A small binder for a CopG-like protein from Nostoc, one step at a time

The target is a ribbon-helix-helix protein, CopG domain-containing, from the cyanobacterium Nostoc; the sequence used here may be one domain of it. Proteins of this family typically bind DNA. The binder is a minibinder, a small standalone protein of 88 residues. Every structure and every binding effect described here is a computed estimate, and only an experiment could confirm it.

Target sequence: MKSKESISYNTDPATMSSAVIAATAMGVSIEEIVRRAIREFASSLQSETRNCKEGRSKATTVYIYDEPTKRILQDTVTRTHLTKSTVVHKCLKKYLECYKLQIKQELEMLKDRLDRAAEVLAA

Starting design: DDDDDDVLLLLKFLRKIVDILMKMVDKNNLEYFEEDVKDQVKDYIKNVPKSNSKKIIYIILEEFAEVRSKPFNNFFKNIIKAIRKKLK

In silico complex, binder last:
């Protein structure tokens, strides 16, 4: 899989902040968070009579390299009549809510690691 | 021992950054994150002595920056840049 495709999507500031934190906590790129969100939650999205963009700000660009994720995204757009941007946004929100506790647990582990290193240096 | 003190100061700084990130998860507020991080960077820069361990500090900061998302990597890069400027 050699081609890069970029997807610009809009999200609200709170969702963007949570995605950055999730990527930091899990030690992966934000693109990987977005791919995971699409793969897991795109099938749960339903058709809507309108696309909603309220509360969204700057577009963020995501590179999706893998064909399975691209296909899931396109199939979801076809099924739901949502834009690619809206599909990404909704999947990301579902992912971040679903994994909020795991994200907090990973941050606690980072905190404990830093605390233990500080204790060793102080001894 | 001066090297140990500088590393300890860095670890305490990073610990406070993690605390801010945990608060941000609870609040979903990017503006709160940026303001608190700026305050911690200012405090760290004021207290960083010149140290033979600064190469180790840069390695640790770069390791954290390389595994993070592009927007968050900009915050870490700015922190690293400010620390390098102080330690030159």
């Amino acid at each position: 899989m050699k081609s890069k495709e970029s997807i610009s999507y809009n999200t609200d500031p709170a969702t963007m902040s949570s995605a950055v934190i999730a990527a930091t906590a899990m030690g992966v790129s934000i693109e990987e968070i977005v791919r995971r969100a699409i793969r897991e939650f795109a099938s749960s999205l339903q058709s809507e009579t309108r696309n909603c963009k309220e509360g969204r700000s700057k577009a963020t660009t995501v590179y999706i390299y893998d064909e399975p994720t691209k296909r899931i995204l396109q199939d979801t757009v076809t099924r739901t009549h949502l834009t690619k941007s809206t599909v990404v946004h909704k999947c990301l929100k579902k992912y971040l809510e679903c994994y909020k506790l795991q994200i907090k647990q990973e941050l606690e582990m980072l905190k404990d690691r830093l605390d233990r290193a500080a204790e060793v240096l102080a001894a | 021992d001066d090297d140990d003190d500088d590393v300890l100061l860095l670890l305490k700084f990073l610990r406070k950054i993690v605390d801010i990130l945990m608060k941000m998860v609870d609040k979903n507020n990017l503006e709160y994150f940026e303001e608190d991080v700026k305050d911690q960077v200012k405090d760290y820069i004021k207290n960083v002595p010149k140290s033979n361990s600064k190469k180790i500090i840069y390695i640790i900061l770069e390791e954290f920056a390389e595994v993070r998302s592009k927007p968050f990597n900009n915050f870490f890069k700015n922190i690293i840049k400010a620390i390098r400027k102080k330690l030159k």

In its modelled pose, the starting design lays its first helix along the target's late helices. Binder residues Val7, Leu8, Leu11 and Leu14 rest against target residues Leu121, Ala118, Ala117 and Leu114, making a greasy strip. Further along, Arg15 forms a salt bridge with the target's Asp115, though the like-charged Lys111 is close by. Val18, Leu21 and Met22 meet Leu107, and Met24 and Val25 reach Ile21. At the other end of the site, a binder loop brings Arg68 and Phe72 to the target's Thr24. Each step below tests one or two edits on the best design so far, the incumbent.

Step 1: would the Leu11Trp variant be a stronger or a weaker candidate for binding the target?

Result: Weaker, by prediction, so the incumbent stays. Leu11 sits in helix 1, against the target's Ala117 and Ala118. With tryptophan the model settles on no trustworthy pose, so there are no new contacts to compare. Tryptophan's much greater bulk may simply not suit a spot lined by small alanines.

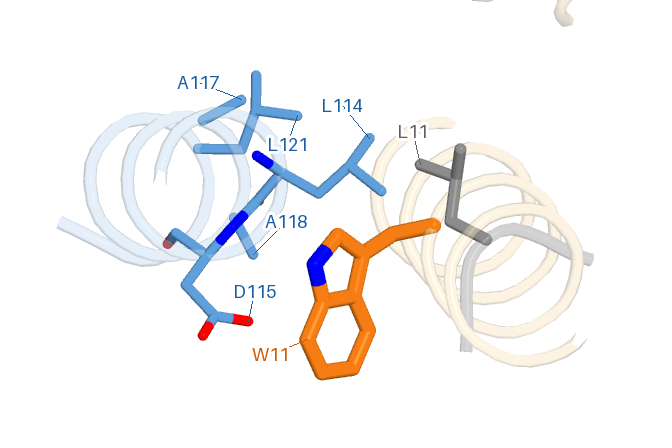
Close-up of Leu11Trp, with the old side chain in gray, the new one in orange and the target's Leu114, Asp115, Ala117, Ala118 and Leu121 in blue. In every panel, a dashed line is a polar contact in that particular model; the text follows the consensus of the predictions, so the two can differ.

Step 2: how does Leu11Ser rate as a modification to the binder's binding?

Result: Harmful, most likely, according to the model; the incumbent is unchanged. This is the same helix 1 position against Ala117 and Ala118, and again the predicted pose can't be trusted. Serine is small and polar, so it probably gives up the greasy contact that leucine offers. Leucine is now predicted to beat both a bulkier and a smaller replacement.

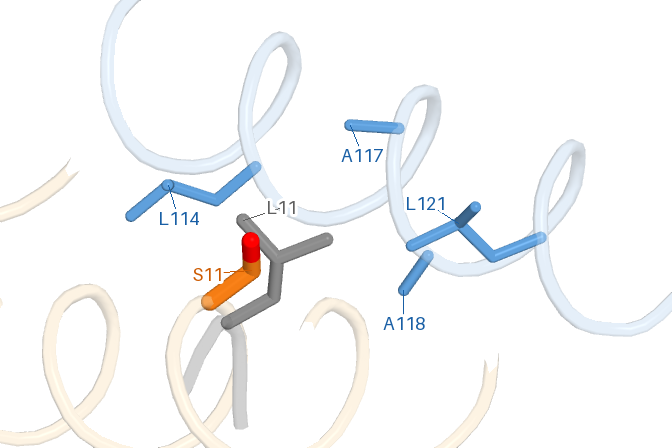
Close-up of Leu11Ser, the variant laid onto the earlier design's pose, with the target's Leu114, Ala117, Ala118 and Leu121.

Step 3: does Arg68Val do anything to binding at all?

Result: Yes, it is predicted to strengthen it by a large margin, and Arg68Val is carried forward. In the loop after helix 3, Arg68 touches the target's Thr24 and its side chain hydrogen-bonds to that residue's backbone. Val68 makes no lasting contact of its own, and Phe72 also leaves Thr24. But the whole pose shifts: Arg15 now also touches Leu114, while Asn28 reaches Ser17 and the backbone of Ala14. The gain may come from this resettling, since nothing at position 68 itself accounts for it.

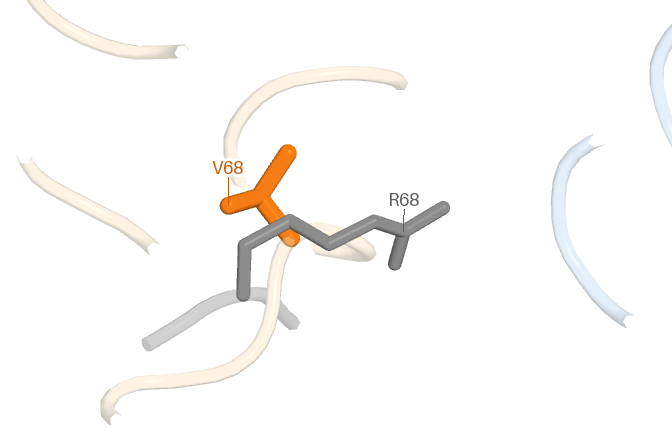
Close-up of Arg68Val, the old binder laid onto the new pose, with no target residue close enough to be drawn.

Step 4: can Asn29Asp be regarded as beneficial for engagement of the target?

Result: No, it is expected to be inconsequential, and the incumbent stays. Asn29 lies in the loop between helices 1 and 2, with only a marginal contact to the target's Ile21. Asp29 has the same marginal contact. The added negative charge probably matters little because the side chain has so little to do with the target.

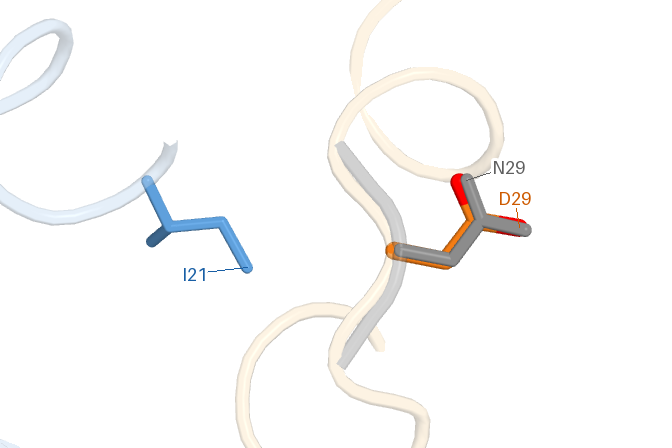
Close-up of Asn29Asp, with the target's Ile21.

Step 5: do Met22Gln and Phe75Leu, made together, improve complementarity at the interface with the target?

Result: No, predicted binding is about unchanged, and neither edit is kept. In helix 1, Met22 rests against the target's Leu107 and Glu108; Gln22 holds only Leu107. In helix 4, Phe75 touches Ala25, and so does Leu75. Elsewhere, Val18 loses Leu107 and Asp26 loses its salt bridge with Lys104. These losses don't show up in the outcome, and the pair can't reveal whether one edit offsets the other.

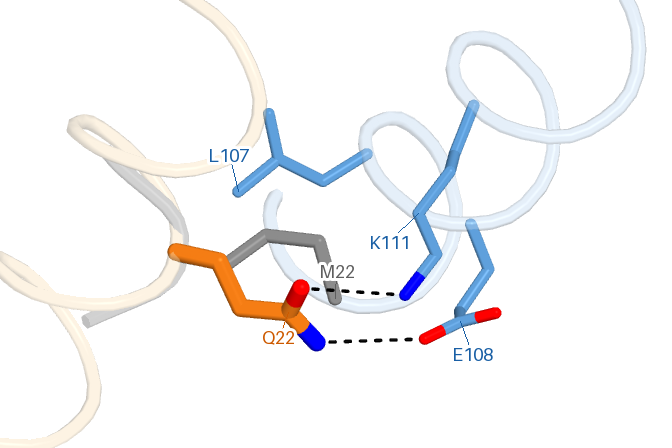
Close-up of Met22Gln, with the target's Leu107, Glu108 and Lys111.

Step 6: would Met22Glu tighten or loosen the grip on the target?

Result: Neither, by the model's estimate, so the incumbent keeps Met22. Glu22 gives up methionine's contacts with Leu107 and Glu108 for a salt bridge with the target's Lys111. It also places a negative charge near Glu108, which is negative too. Attraction and repulsion may roughly cancel here.

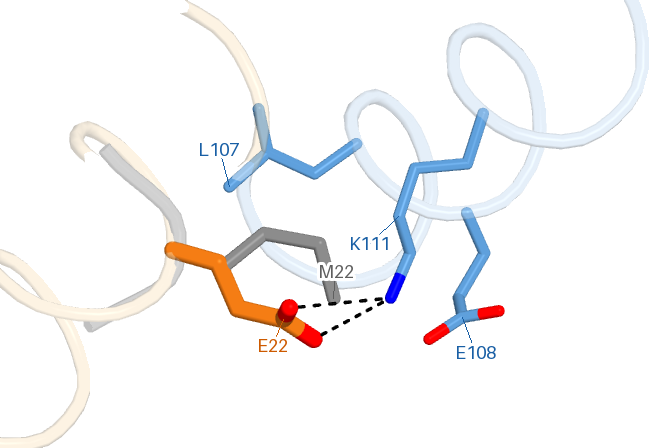
Close-up of Met22Glu, with the target's Leu107, Glu108 and Lys111.

Step 7: would the Lys70Glu variant be a stronger or a weaker candidate for binding the target?

Result: Stronger, it is predicted, and Lys70Glu joins Arg68Val in the incumbent. Lys70 sits in the loop before helix 4 and has no lasting contact with the target. Glu70 forms a salt bridge with the target's Arg36, and nearby Phe72 gains contact with Leu110. The likely reason is charge: a negative side chain attracts Arg36, where a positive one would repel it.

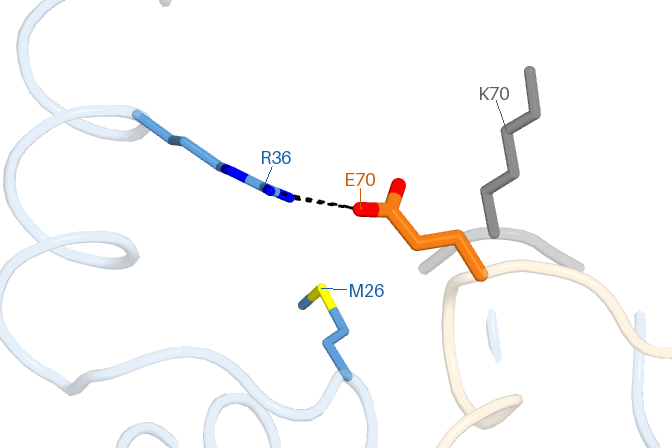
Close-up of Lys70Glu, with the target's Met26 and Arg36.

Step 8: how does Val18Leu rate as a modification to the binder's binding?

Result: Harmful, most likely, in the model's view, and the incumbent stays. Val18, in the middle of helix 1, touches the target's Leu107, Leu110 and Lys111. Leu18 keeps the last two but swaps Leu107 for Leu114. Met22 gains Lys104, while Phe76 loses Leu110. The contacts are nearly balanced and don't clearly explain the drop; the larger side chain may fit less comfortably.

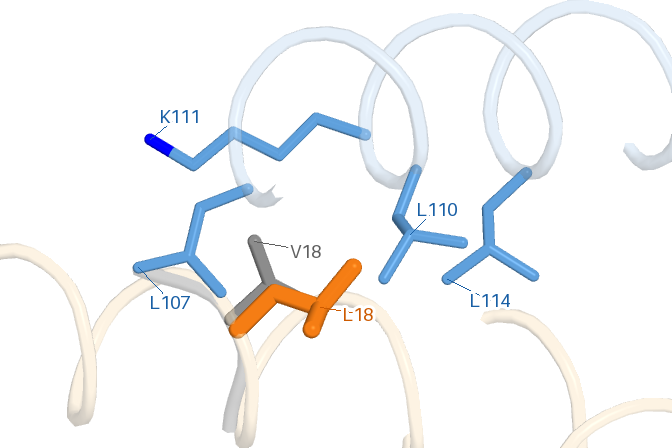
Close-up of Val18Leu, with the target's Leu107, Leu110, Lys111 and Leu114.

Step 9: does Glu70Thr do anything to binding at all?

Result: Yes, it is predicted to weaken it, so Glu70 stays in the incumbent. Thr70 has no lasting contact with the target, and the salt bridge to Arg36 is gone. Arg15 also loses its contact with Asp115, though not their salt bridge, while Asn28 gains one with Ser18. Threonine carries no charge to pair with Arg36, which probably accounts for much of the loss.

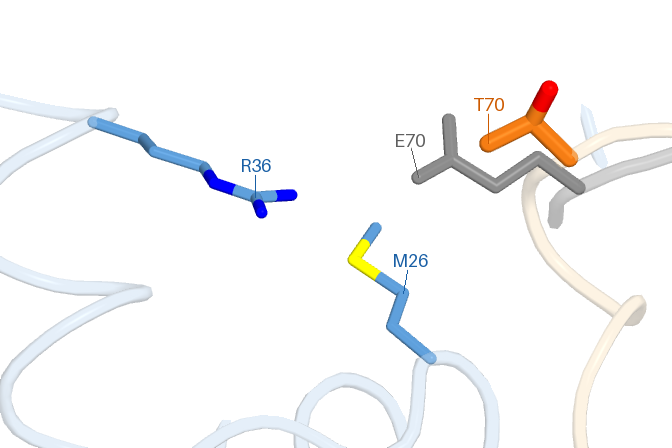
Close-up of Glu70Thr, with the target's Met26 and Arg36.

Step 10: can Arg15Lys and Phe72Leu, made together, be regarded as beneficial for engagement of the target?

Result: No, the pair is predicted to be inconsequential, and neither edit is kept. In helix 1, Lys15 still touches the target's Lys111 and Asp115 and keeps the salt bridge with Asp115. In the loop, Leu72 holds Ile103, Glu106 and Leu107 but loses Leu110, as does Val18. In return, Asp19 pairs with Lys111, Val68 touches Leu110, and Ser69's backbone hydrogen-bonds to Glu106. Both edits keep the character of the side chain, positive in one case and greasy in the other, which may be why so little changes.

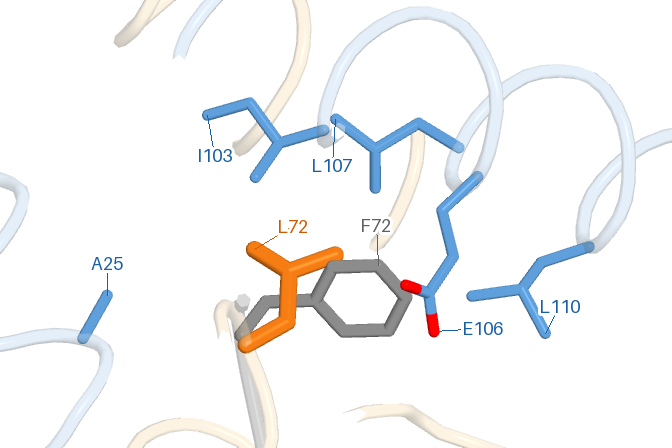
Close-up of Phe72Leu, with the target's Ala25, Ile103, Glu106, Leu107 and Leu110.

Step 11: does Asn74Pro improve complementarity at the interface with the target?

Result: No, predicted binding worsens by a large margin, and the incumbent keeps Asn74. This residue, in helix 4, hydrogen-bonds through its side chain to the backbone of the target's Thr24 and through its own backbone to that of Ala25. It also touches Met26 and Gly27. Pro74 keeps only a contact with Ala25. The salt bridge from Glu70 to Arg36 and the hydrogen bond from Pro71's backbone to Tyr99 vanish too. Proline's side chain can't hydrogen-bond, so it probably can't stand in for asparagine.

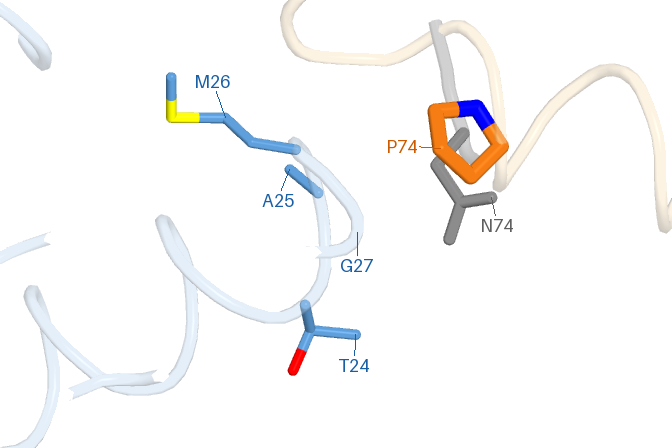
Close-up of Asn74Pro, with the target's Thr24, Ala25, Met26 and Gly27.

Step 12: would Arg15His tighten or loosen the grip on the target?

Result: Loosen it, and by a large margin, the model predicts; Arg15 remains. His15 still touches Lys111 but loses both the contact and the salt bridge with Asp115. Asp19 gains a salt bridge with Lys111, while Phe72 loses Leu110. Histidine is shorter than arginine and mostly uncharged at neutral pH, so it is likely a poor partner for Asp115.

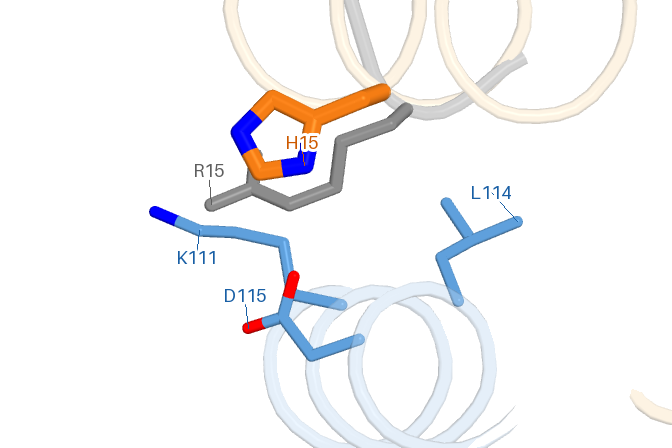
Close-up of Arg15His, with the target's Lys111, Leu114 and Asp115.

Step 13: would the variant with Arg15Lys and Pro71Phe together be a stronger or a weaker candidate for binding the target?

Result: Weaker, by prediction, and neither edit is kept. Lys15 holds its salt bridge with Asp115 but loses its other contacts there. In the loop, Phe71 keeps its backbone hydrogen bond to Tyr99 and its contacts with Tyr99, Gln102 and Ile103, but loses Glu106. Val18 and Phe72 both leave Leu110, and Asn74 leaves Met26. Arg15Lys was also half of the neutral pair in step 10, which casts some suspicion on the bulky phenylalanine, but no variant isolates it.

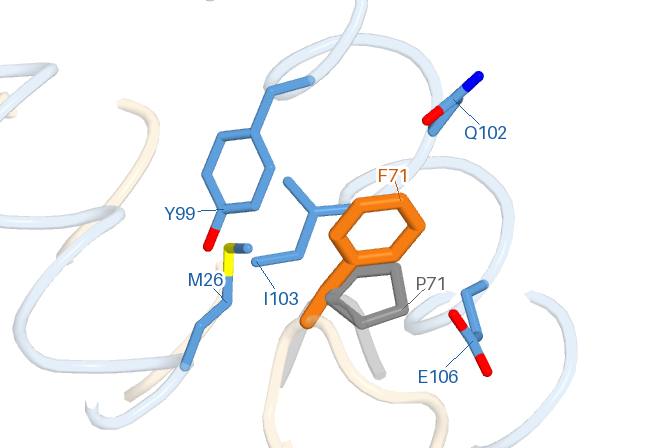
Close-up of Pro71Phe, with the target's Met26, Tyr99, Gln102, Ile103 and Glu106.

Step 14: how does Asn74Thr rate as a modification to the binder's binding?

Result: Harmful, most likely, with a large predicted loss, so Asn74 stays. Thr74 makes no lasting contact with the target: both hydrogen bonds are gone, along with the contacts to Met26 and Gly27. Asn28 also loses its hydrogen bonds to the backbones of Ala14 and Ser18. Threonine is polar but shorter and has no amide group, so polarity alone is probably not enough here.

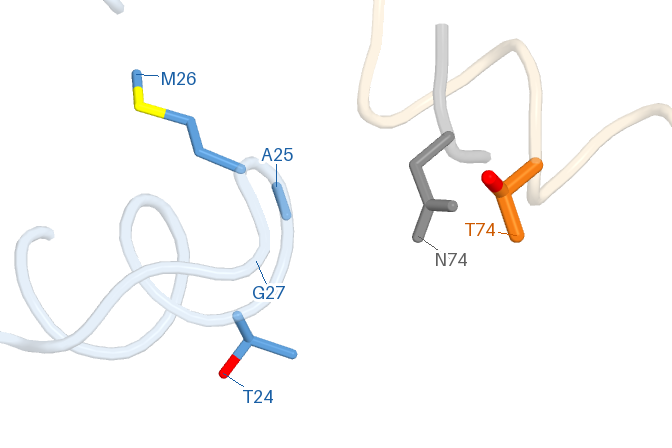
Close-up of Asn74Thr, with the target's Thr24, Ala25, Met26 and Gly27.

Step 15: does Phe75Tyr do anything to binding at all?

Result: Yes, it is predicted to weaken it, and the incumbent keeps Phe75. In helix 4, phenylalanine and tyrosine touch the same two target residues, Thr24 and Ala25, so the contacts don't explain the drop. Tyrosine's extra hydroxyl group may be unwelcome in a greasy setting.

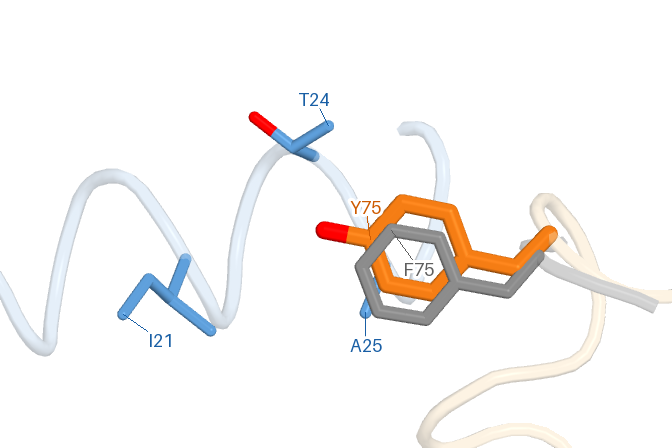
Close-up of Phe75Tyr, with the target's Ile21, Thr24 and Ala25.

Step 16: can Pro71Leu and Phe72Leu, made together, be regarded as beneficial for engagement of the target?

Result: Yes, the pair is predicted to be beneficial, and both edits join the incumbent. Leu71 keeps the backbone hydrogen bond to Tyr99 and the contacts with Tyr99, Gln102 and Ile103, trading Glu106 for Met26. Leu72 keeps Ile103, Glu106 and Leu107 but loses Leu110. Ser69's backbone picks up a hydrogen bond to Glu106, while Val18 and Phe76 lose Leu110. Leucine's greasy contact with Met26 may help, but the two edits aren't separated, so the credit is shared.

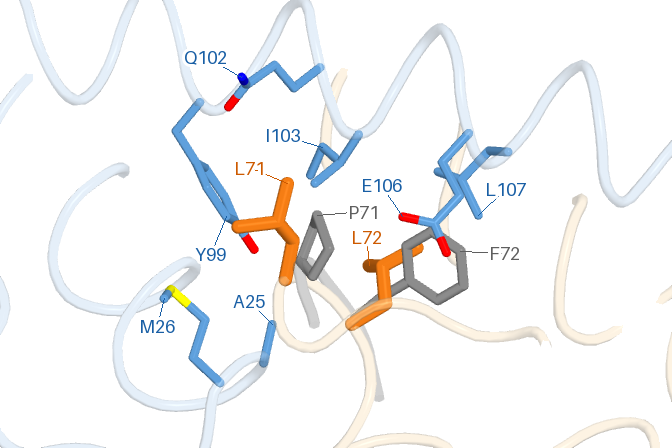
Close-up of Pro71Leu and Phe72Leu, with the target's Ala25, Met26, Tyr99, Gln102, Ile103, Glu106 and Leu107.

Step 17: does Phe75Asn improve complementarity at the interface with the target?

Result: No, predicted binding worsens by a large margin, so Phe75 stays. Asn75 loses both Thr24 and Ala25. Farther away, Asp4 leaves Leu121, Met24 leaves Ile21 and Phe64 leaves Leu114, while Val18 regains Leu110. A small polar side chain is probably a poor replacement for a large greasy one.

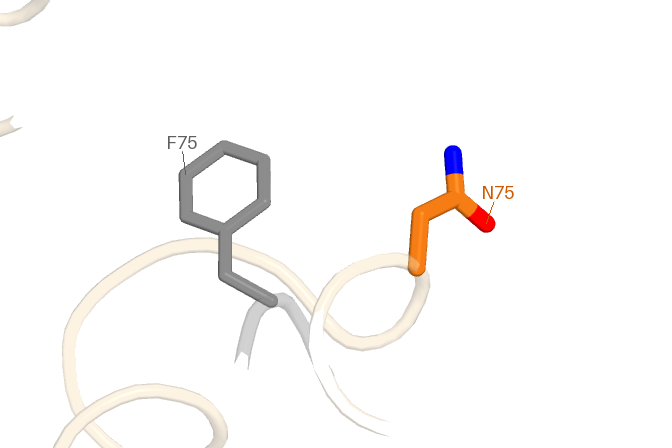
Close-up of Phe75Asn, the old binder laid onto the new pose, with no target residue close enough to be drawn.

Step 18: would Val67Tyr tighten or loosen the grip on the target?

Result: Neither, likely, by the model's estimate, and the incumbent stays. Val67, in helix 3, only grazes the target's Glu106, Leu110 and Arg113. Tyr67 rests against Met109, Leu110 and Arg113 and hydrogen-bonds to Arg113. These added contacts bring no predicted gain, and the contacts alone don't say why.

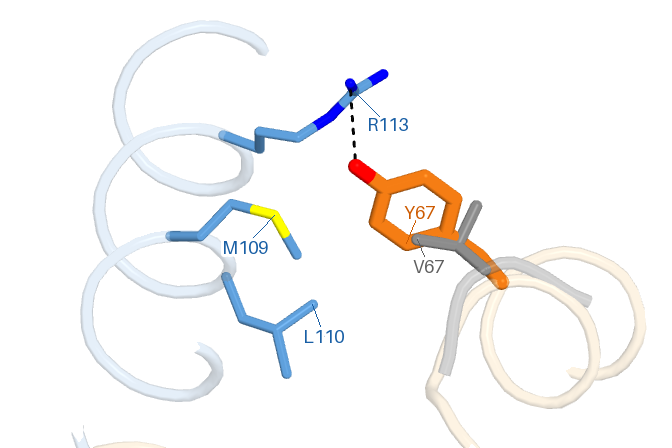
Close-up of Val67Tyr, with the target's Met109, Leu110 and Arg113.

Step 19: would the Val25Tyr variant be a stronger or a weaker candidate for binding the target?

Result: Neither; it is predicted to be equivalent, and Val25 stays. Near the end of helix 1, Val25 touches the target's Ile103 and Lys104. Tyr25 keeps Ile103, gives up Lys104, and adds Ile21, Leu107 and Tyr99, with a hydrogen bond to the last. Leu71, however, loses Ile103. The larger side chain may gain contacts partly at its neighbor's expense.

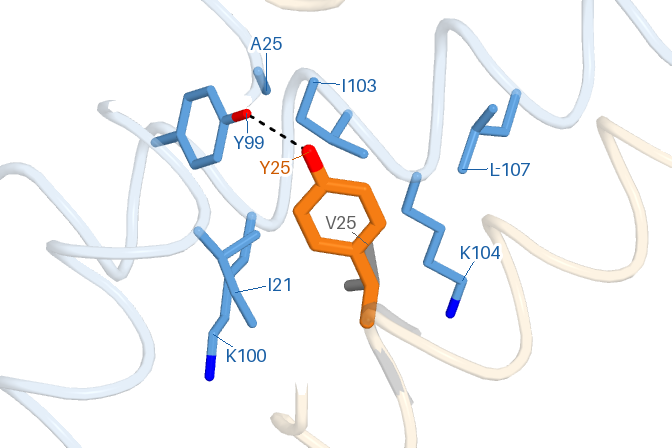
Close-up of Val25Tyr, with the target's Ile21, Ala25, Tyr99, Lys100, Ile103, Lys104 and Leu107.

The overall best is therefore the incumbent from step 16, which carries Arg68Val, Lys70Glu, Pro71Leu and Phe72Leu. It is predicted to be far better than the starting design, with a confidently modelled interface.

Final design: DDDDDDVLLLLKFLRKIVDILMKMVDKNNLEYFEEDVKDQVKDYIKNVPKSNSKKIIYIILEEFAEVVSELLNNFFKNIIKAIRKKLK

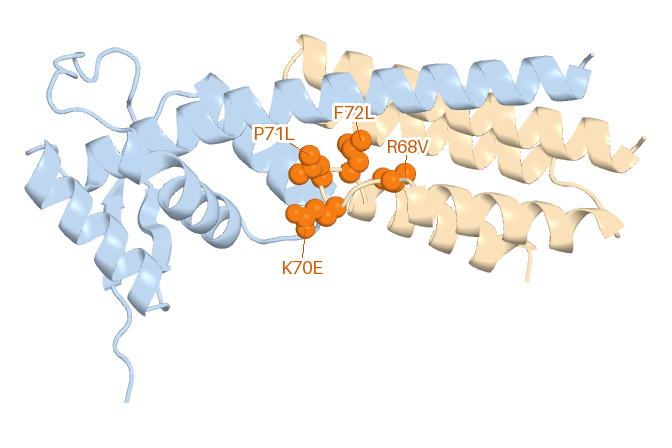
The whole final complex, with the target in pale blue, the binder in pale orange and the side chains that differ from the start as orange spheres.

What does this target want from a binder? The predictions favor a greasy first helix along the target's late helices. Leucine suits position 11, beside Ala117 and Ala118, better than tryptophan or serine, and valine suits position 18 better than leucine. Position 15 wants a positive charge to pair with Asp115: histidine is costly, while lysine keeps the salt bridge but was only tested alongside other edits.

The loop from 68 to 72 holds all the accepted edits. Valine is strongly favored over arginine at 68, though its own contacts don't show why. Position 70 wants a negative charge for Arg36. Leucines at 71 and 72 are favored as a pair over proline and phenylalanine, and bulky phenylalanine at 71 looks doubtful.

In helix 4, Asn74 looks hard to replace, given its hydrogen bonds to Thr24 and Ala25; proline and threonine both cost a great deal. Position 75 should stay greasy, since asparagine is very costly and tyrosine moderately so, while leucine passed only as part of a neutral pair. Positions 22, 25, 29 and 67 tolerate the changes tried.

The things to avoid are polar side chains in greasy spots, lost charge opposite Asp115 or Arg36, and the assumption that more contacts mean tighter binding. Tyrosines at 25 and 67 both add contacts without any predicted gain.